# A minibinder against a PIN domain protein from Fuerstiella marisgermanici

An arginine on one of the target's helices stands beside a nonpolar patch of valine, leucine, alanine and methionine, where it offers a binder both a long aliphatic stem and a charged tip. The target is a PIN domain protein from Fuerstiella marisgermanici, possibly one domain of a longer chain, and the binder is a 63-residue miniprotein. All structures and binding outcomes here are computed predictions, not measurements.

Target sequence: MVMDSSAVIAVLRREAGAENVIPHLRTALISSVNVAEVFYIAEAEGAGRSEISSALARMELTEVGFDREQAERLASLYSITRGGSVGFADRACLALADRYQLPVLTGDREWIKYDIDLDIRLFRHAEAA

Starting binder: RRERRRRKLEEFEKKLKKVKGKKSKFSLLILAFQMLDDDLDDEEFEELFDEMSKKIEKYLKKQ

Computed backbone of the complex, before any changes:
């Protein structure tokens, strides 16, 4: 399973649906681009870099570096995902999932609408995005 | 086990008292999360994190 930034942040913020993310943390992949997004979101709110790094380590997520092959996949996804709220880090998450044909765990309902050949799962089903 | 949980909560409360300046709830939750023991099962993890969250809420009301 590949997680986006929203899944990780939901666990850290104790958002509704975080209980559906927690069982997957030890076996999940995350793009290094999504890790960067977690850092800057948390640092913007005053968290220390070392505490963020330790919290991520505590999750035991497998961080996957963003490479040229993923960059080309991301570019291919741009036309499919344009016109919505999907950002660069979101596309990096999707590119990683596409490379390995793994399910994606996200809180963003917008992703279900896209014509992408991926298993996109929401961790909060009753919550409006 | 219960004794280790109690000690962890006391340690966290001491860290909260040493926090300087205004801190967001999110930053304090991250401080709490990184203190959680590695060997907790999902239920123990959620219970301890919930108790730490309650201490954060109490701390923030005093701000």
């Amino acid at each position: 399973m590949v997680m986006d930034s929203s899944a990780v942040i939901a666990v850290l913020r104790r958002e509704a649906g975080a209980e559906n993310v927690i069982p997957h943390l030890r076996t999940a992949l995350i793009s290094s681009v999504n890790v960067a997004e977690v850092f800057y979101i948390a640092e913007a709110e005053g968290a220390g870099r070392s505490e963020i790094s330790s919290a991520l380590a505590r999750m035991e997520l497998t961080e996957v570096g963003f490479d040229r092959e993923q960059a080309e996949r991301l570019a291919s996804l741009y036309s499919i995902t344009r016109g919505g709220s999907v950002g660069f880090a979101d596309r990096a998450c999707l590119a990683l999932a596409d490379r390995y044909q793994l399910p994606v765990l996200t809180g963003d309902r917008e992703w279900i609408k896209y014509d992408i050949d991926l298993d996109i799962r929401l961790f909060r089903h009753a919550e409006a995005a | 086990r219960r004794e280790r949980r109690r000690r962890k909560l006391e340690e966290f409360e001491k860290k909260l008292k040493k926090v300087k300046g205004k801190k967001s709830k999110f930053s304090l939750l991250i401080l709490a999360f990184q203190m959680l023991d590695d060997d907790l099962d999902d239920e123990e993890f959620e219970e301890l994190f919930d108790e730490m969250s309650k201490k954060i809420e109490k701390y923030l009301k005093k701000q």

That arginine is the target's Arg58. In the starting model, the binder's second helix lies across the neighbouring patch, and its third helix runs past the target's Arg14 and Ile22. Each step edits the template, meaning the best design so far, and is compared with it. All edits are to the binder.

## The two contact helices

Step 1 combines Q34S and E46L. Gln34, in the second helix, rests against the target's Ser54 and Ala55, while Glu46, in the third, lies against Ile22. Predicted binding is enhanced, and both edits enter the template. The new residues keep the same partners. Leucine plausibly suits an isoleucine neighbour better than a carboxylate does, and serine may fit more easily where the helices come close, but neither edit is tested alone.

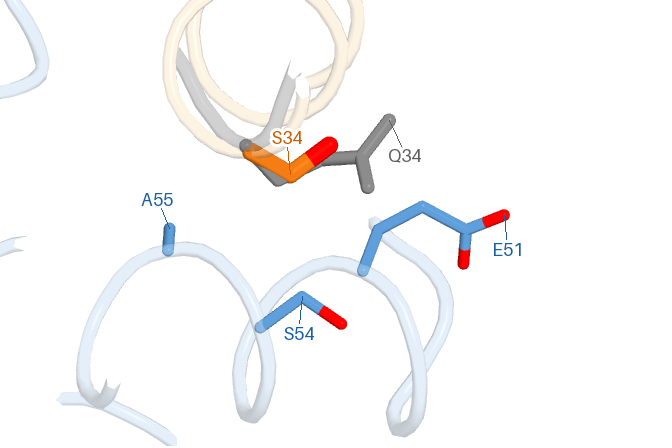
Q34S beside the target's Glu51, Ser54 and Ala55, with the old side chain gray, the new one orange and target residues blue. Throughout, dashed lines are the polar contacts of just the one model drawn; the text follows the consensus of the predictions, so the two can differ.

Step 2 pairs K23Y with L29D. Lys23, in a binder loop, only grazes the target's Gly46, whereas Leu29, in the second helix, lies along Arg13 and Arg14. Carrying these edits, the binder is expected to attach far less firmly. The model finds no reliable placement for it. Aspartate might seem a match for arginines, but it removes the hydrocarbon that probably covers their stems. The tyrosine could also contribute.

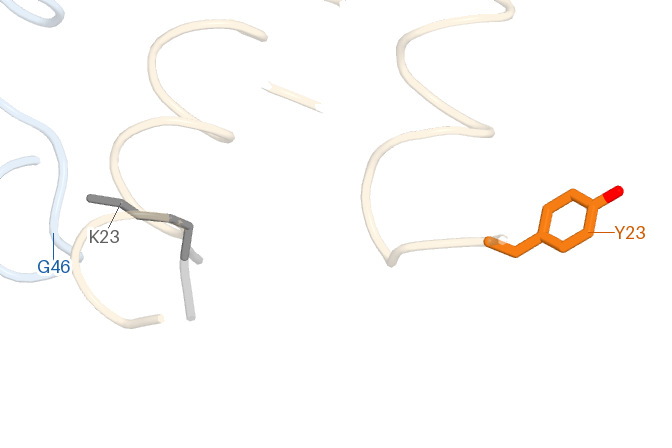
K23Y near the target's Gly46, with the variant laid onto the earlier design's pose.

Step 3 joins L29D to F33W. Besides the leucine over Arg13 and Arg14, this replaces Phe33, which sits among the target's Val11, Leu12, Ala55, Arg58 and Met59. When the pair is introduced, predicted binding declines sharply, and the complex again has no dependable geometry. Tryptophan may be too large for the patch, but L29D, shared with the previous step, could account for the loss by itself.

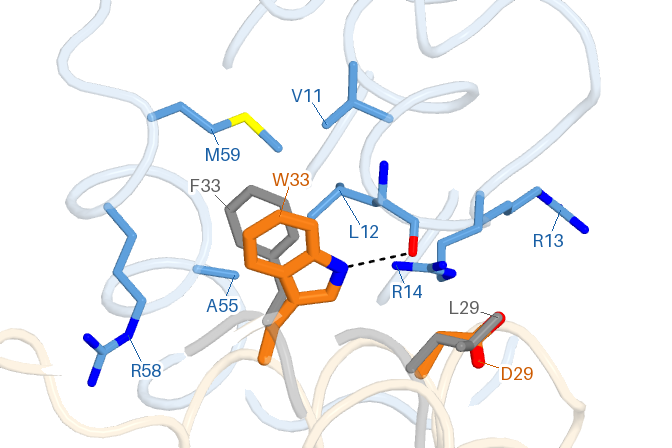
F33W and L29D with the target's Val11, Leu12, Arg13, Arg14, Ala55, Arg58 and Met59.

Step 4 makes F45D and F49W in the third helix. Phe45 touches the target's Ile22 and Arg58, and Phe49 touches Arg14. The variant is computed to bind worse than the template. Trp49 still meets Arg14, but Asp45 has no lasting partner. The binder's Asp42 and Leu46 both leave Ile22, while its Lys23 and Ser27 gain contacts with Gly46. This suggests that the third helix shifts off Ile22, whether because of the new charge or the larger ring.

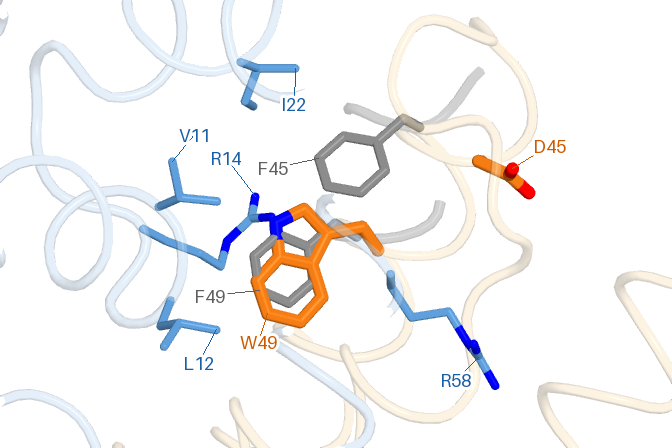
F49W and F45D with the target's Val11, Leu12, Arg14, Ile22 and Arg58.

Step 5 is D42P. In the template, Asp42 of the third helix lies against the target's Ile22 and forms a salt bridge with Arg26. The edit weakens predicted affinity. Proline only brushes Ile22 and cannot pair with Arg26, which instead hydrogen-bonds to the backbone of the binder's Asp38. Losing the acidic side chain is a likely cost, and proline may also distort the helix.

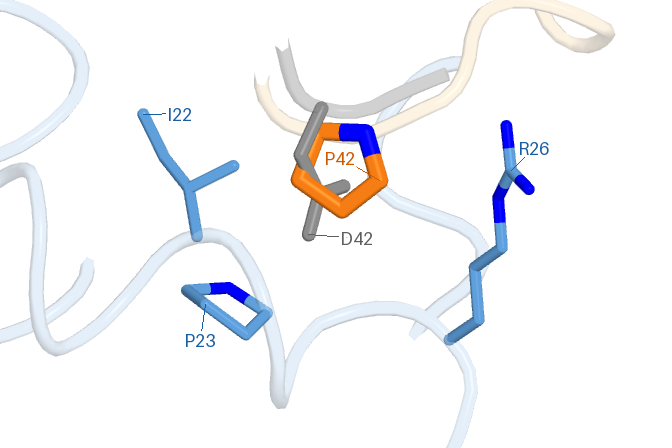
D42P with the target's Ile22, Pro23 and Arg26.

## The nonpolar patch and its flanking arginines

Step 6 combines F33E and D38S. Phe33 occupies the nonpolar patch, and Asp38, in the loop between the contact helices, sits near the like charge of the target's Glu60. Predicted affinity is far lower than the template's, and no trustworthy pose emerges. Any relief of repulsion at position 38 is probably outweighed by placing a carboxylate among nonpolar side chains, although the two effects are not separated.

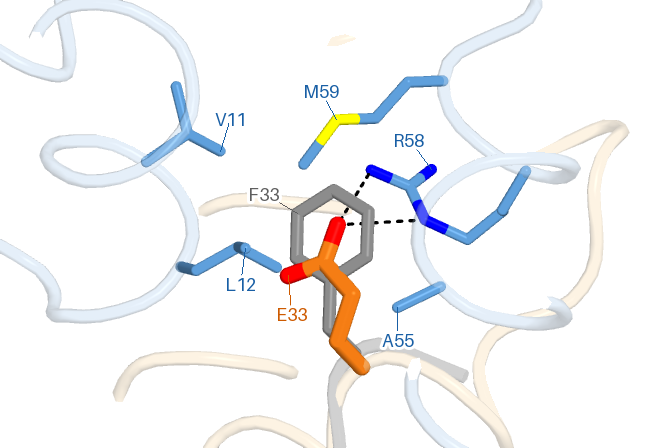
F33E with the target's Val11, Leu12, Ala55, Arg58 and Met59.

Step 7 is D50W. Asp50, in the third helix, lies against the target's Arg14 and forms a salt bridge with it. Modelled binding of the mutant is diminished. Tryptophan still touches Arg14, but the charge pair is gone. Aromatic rings can stack on arginine, yet here that contact appears to be worth less than the salt bridge.

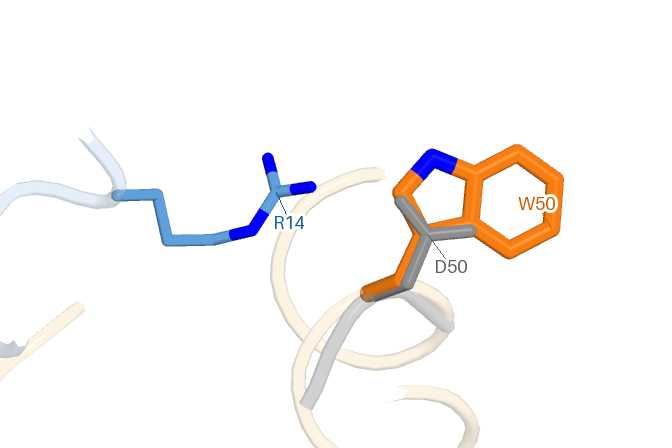
D50W beside the target's Arg14.

Step 8 pairs F33L with D38E, replacing the ring in the patch and the aspartate near the target's Glu60. With these edits, the binder is predicted to hold less firmly. Leu33 keeps Leu12 and Ala55 but does not reach Val11, Arg58 or Met59. Glu38 gains a salt bridge to Arg58, and the binder's Ile30 and Phe45 pick up Ala47 and Val11, respectively. These gains apparently fail to compensate for a less completely filled patch.

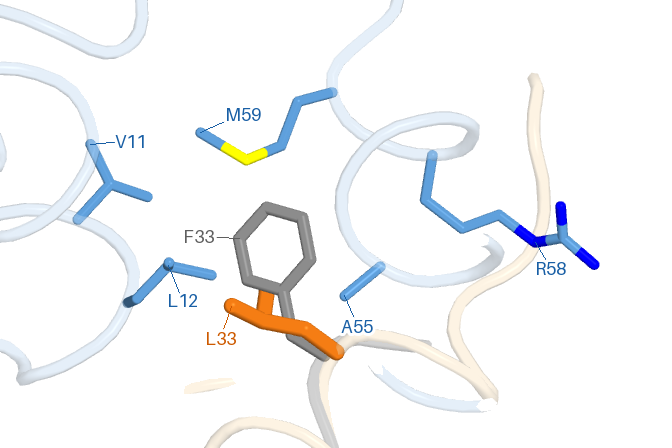
F33L with the target's Val11, Leu12, Ala55, Arg58 and Met59.

Step 9 introduces S27E and F45Y. Ser27, in the second helix, touches the target's Ala47, and Phe45 contacts Ile22 and Arg58. Predicted binding declines steeply. Glu27 lies against Gly46 and Ala47, while Tyr45 trades the phenylalanine's packing for a hydrogen bond to the Arg58 backbone. A long acidic side chain may be unwelcome beside a loop that follows the target's Glu45, or the tyrosine may displace the third helix.

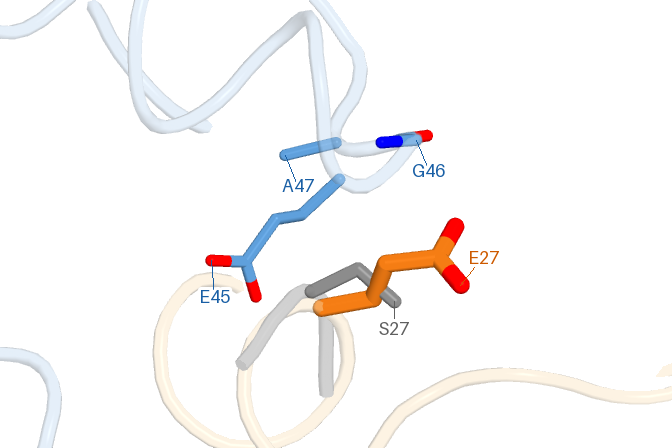
S27E with the target's Glu45, Gly46 and Ala47.

Step 10 is S53V. Ser53, in the third helix, touches the target's Arg14 and hydrogen-bonds to it. The variant and the template are about equivalent in computed binding, so the edit is not kept. Valine retains the contact without the hydrogen bond. The binder's Leu46 now reaches Arg14, while Leu29 loses Arg14 and Ile30 loses Leu12. The serine's hydrogen bond therefore seems dispensable.

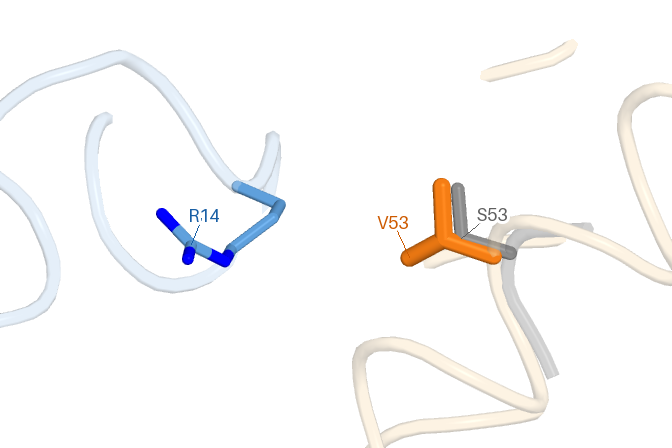
S53V beside the target's Arg14.

Step 11 is F33Y, at the ring that contacts the target's Val11, Leu12, Ala55, Arg58 and Met59. The edit leaves predicted affinity about as it is, and the template keeps phenylalanine. Tyrosine reproduces all of those contacts. The patch apparently accepts a hydroxyl so long as the six-membered ring remains.

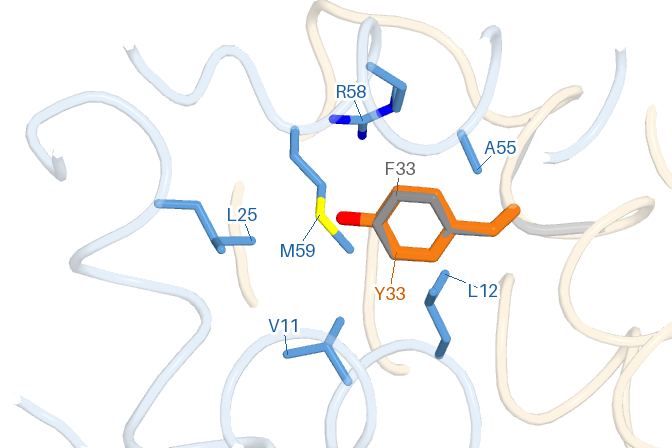
F33Y with the target's Val11, Leu12, Leu25, Ala55, Arg58 and Met59.

Step 12 combines S34M and D42V. Ser34 faces the target's Ser54 and Ala55, and Asp42 engages Ile22 and Arg26. Expected affinity is much lower than the template's. Met34 extends to Arg58, which also hydrogen-bonds to the binder backbone at positions 33 and 34. Val42 touches Pro23 in place of the old partners. Along the second helix, Ser27 exchanges Ala47 for a hydrogen bond to Glu51, Leu29 loses Arg14, and Ile30 loses Leu12. Methionine may be levering this helix out of place, and the missing acid at position 42 may add to the cost.

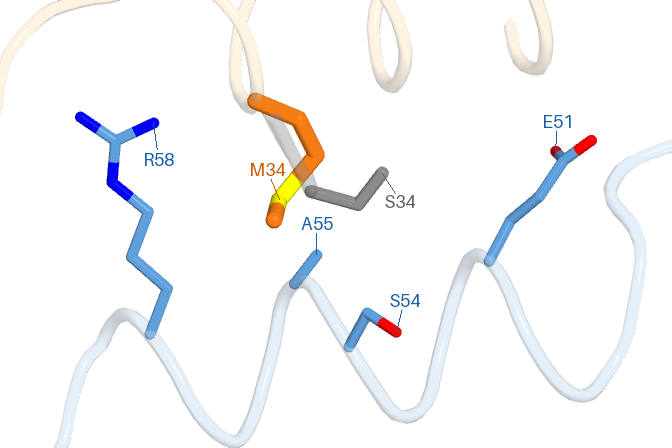
S34M with the target's Glu51, Ser54, Ala55 and Arg58.

Step 13 pairs F26Y with S34T. Phe26, in the second helix, nestles among the target's Leu12, Arg13, Ala42 and Glu45, and Ser34 adjoins Ser54 and Ala55. Predicted binding is greatly diminished, with no credible docked arrangement. The pocket around Phe26 may lack room for a hydroxyl, or the branched threonine may fit poorly in the helix. Either edit could be responsible.

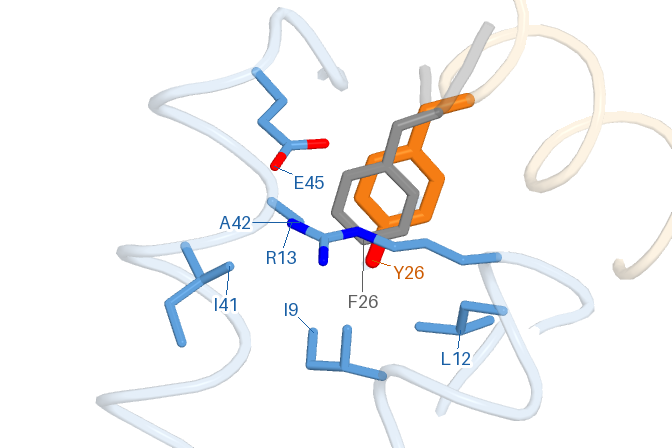
F26Y with the target's Ile9, Leu12, Arg13, Ile41, Ala42 and Glu45.

## The patch and the edges of the interface

Step 14 is F45L, replacing the third-helix ring that touches the target's Ile22 and Arg58. Carrying this edit, the binder is predicted to attach more firmly, and Leu45 joins the template. Leucine makes only glancing contact with Ile22, so its own contacts do not explain the gain. A smaller nonpolar residue may let the neighbouring side chains settle better. That would be consistent with the losses seen for charged Asp45 and bulky Tyr45, though each came with another edit.

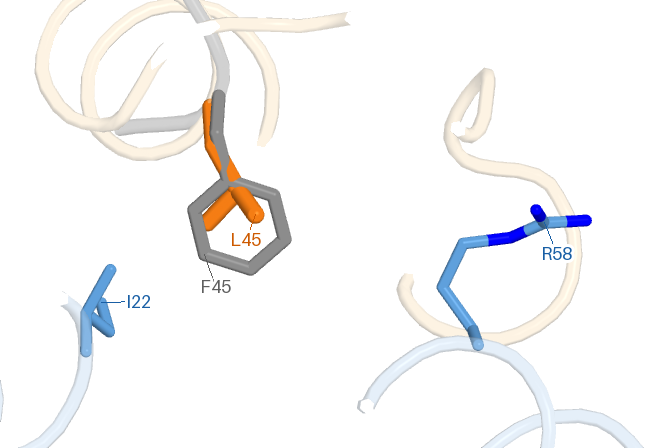
F45L with the target's Ile22 and Arg58.

Step 15 introduces L31M and D38I. Leu31, in the second helix, scarcely reaches the target's Glu51, and in the new template the Asp38 backbone hydrogen-bonds to Arg26. Predicted binding holds steady, and neither edit is retained. Met31 makes fuller contact with Glu51, and Ile38 lies against Glu60. Both partners are charged residues that probably offer little to a nonpolar side chain.

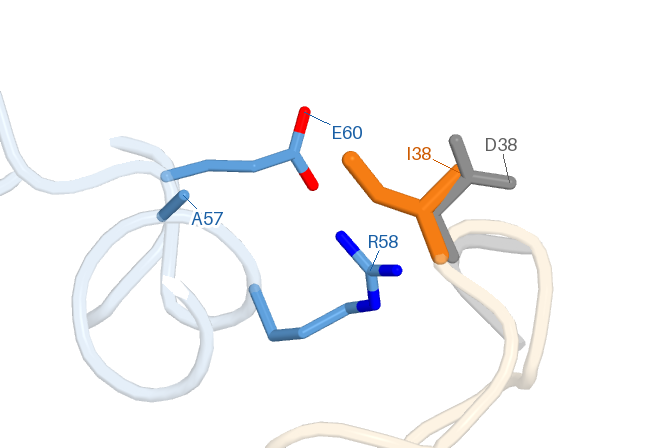
D38I with the target's Ala57, Arg58 and Glu60.

Step 16 is F33H, again at the phenylalanine in the patch beside the target's Arg58. The variant is computed to bind far worse than the template, and its position on the target becomes uncertain. Histidine is aromatic, but smaller and more polar than phenylalanine or tyrosine. This single edit suggests that the patch needs a broad hydrophobic face as well as a flat ring.

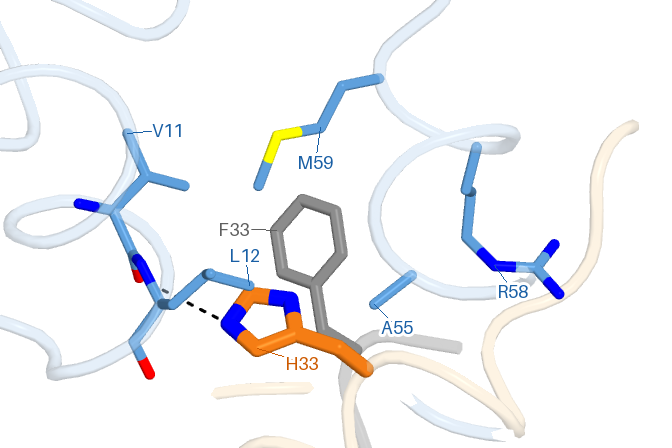
F33H with the target's Val11, Leu12, Ala55, Arg58 and Met59.

Step 17 tests D38I alone, at the loop residue whose backbone bonds to the target's Arg26. Predicted affinity is essentially unchanged, and aspartate stays. Ile38 touches Arg58 and Glu60. Together with step 15, this indicates that the position does not need a charge.

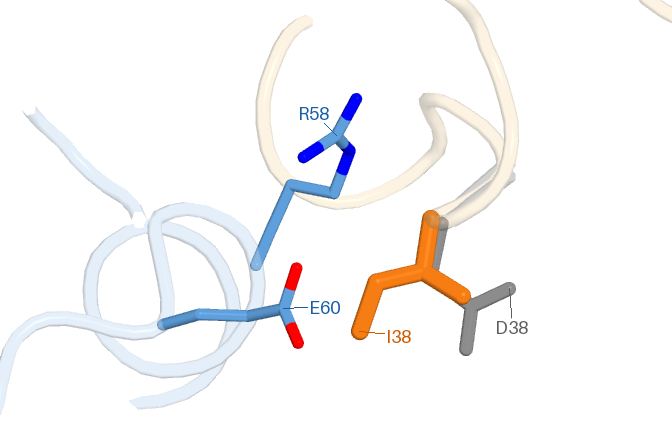
D38I with the target's Arg58 and Glu60.

Step 18 is K14E. The binder's Lys14 lies in its first helix and has no persistent contact with the target. Modelled affinity is similar to the template's, and the edit is not adopted. Glutamate also stays clear of the target, which probably explains why the charge reversal matters so little.

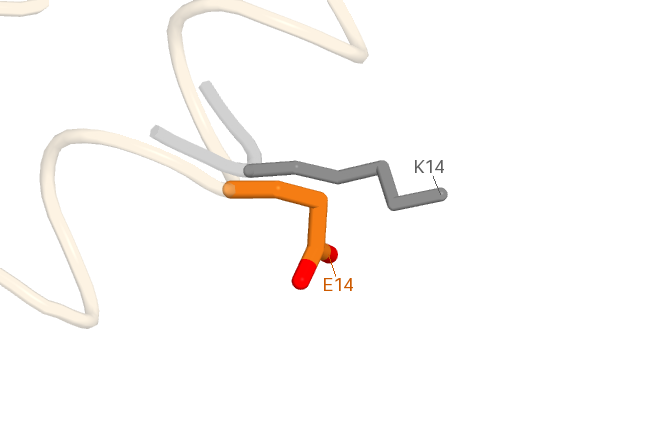
K14E, with no target residue close enough to be drawn.

## The complex and what the target favors

The best design is the template from step 14, carrying Q34S, F45L and E46L. Its predicted binding is far better than that of the starting binder, and its interface is modelled with confidence.

Final binder: RRERRRRKLEEFEKKLKKVKGKKSKFSLLILAFSMLDDDLDDEELLELFDEMSKKIEKYLKKQ

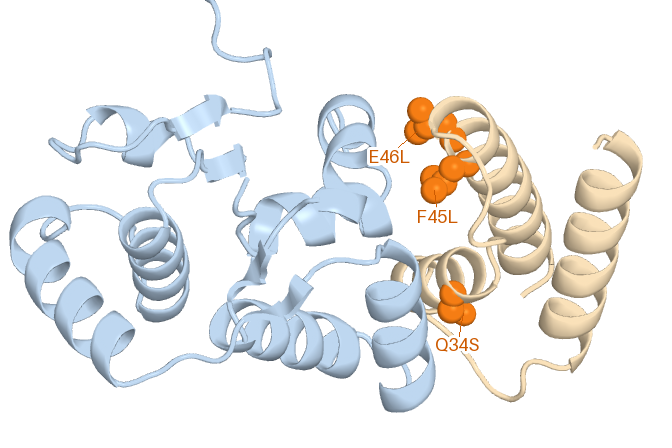
The whole final complex, with the target pale blue, the binder pale orange and the side chains that differ from the start as orange spheres.

The predictions favor an interface built on the binder's second helix. Position 33 wants phenylalanine or tyrosine against the target's Val11, Leu12, Ala55, Arg58 and Met59. Histidine is strongly disfavored there, and leucine, glutamate and tryptophan appear only in weaker double variants. The favored design also keeps Phe26, Leu29 and Ile30 as nonpolar cover around the target's Leu12 and Arg13, with serines at positions 27 and 34. Tyrosine at 26, acids at 27 or 29, and methionine or threonine at 34 are best treated with caution, though all that evidence comes from paired edits.

On the third helix, the predictions favor leucine over phenylalanine at position 45, alongside Leu46, which meets the target's Glu19 and Ile22. They favor Asp50 paired with Arg14, and Phe49 remains beside it. Aspartate is also preferred at position 42, although in the final model it touches Ile22 and Pro23 without the Arg26 salt bridge. Tryptophan at 50 and proline at 42 are to be avoided. Binder positions 14, 31, 38 and 53 each tolerate a change, but with no clear gain in predicted binding.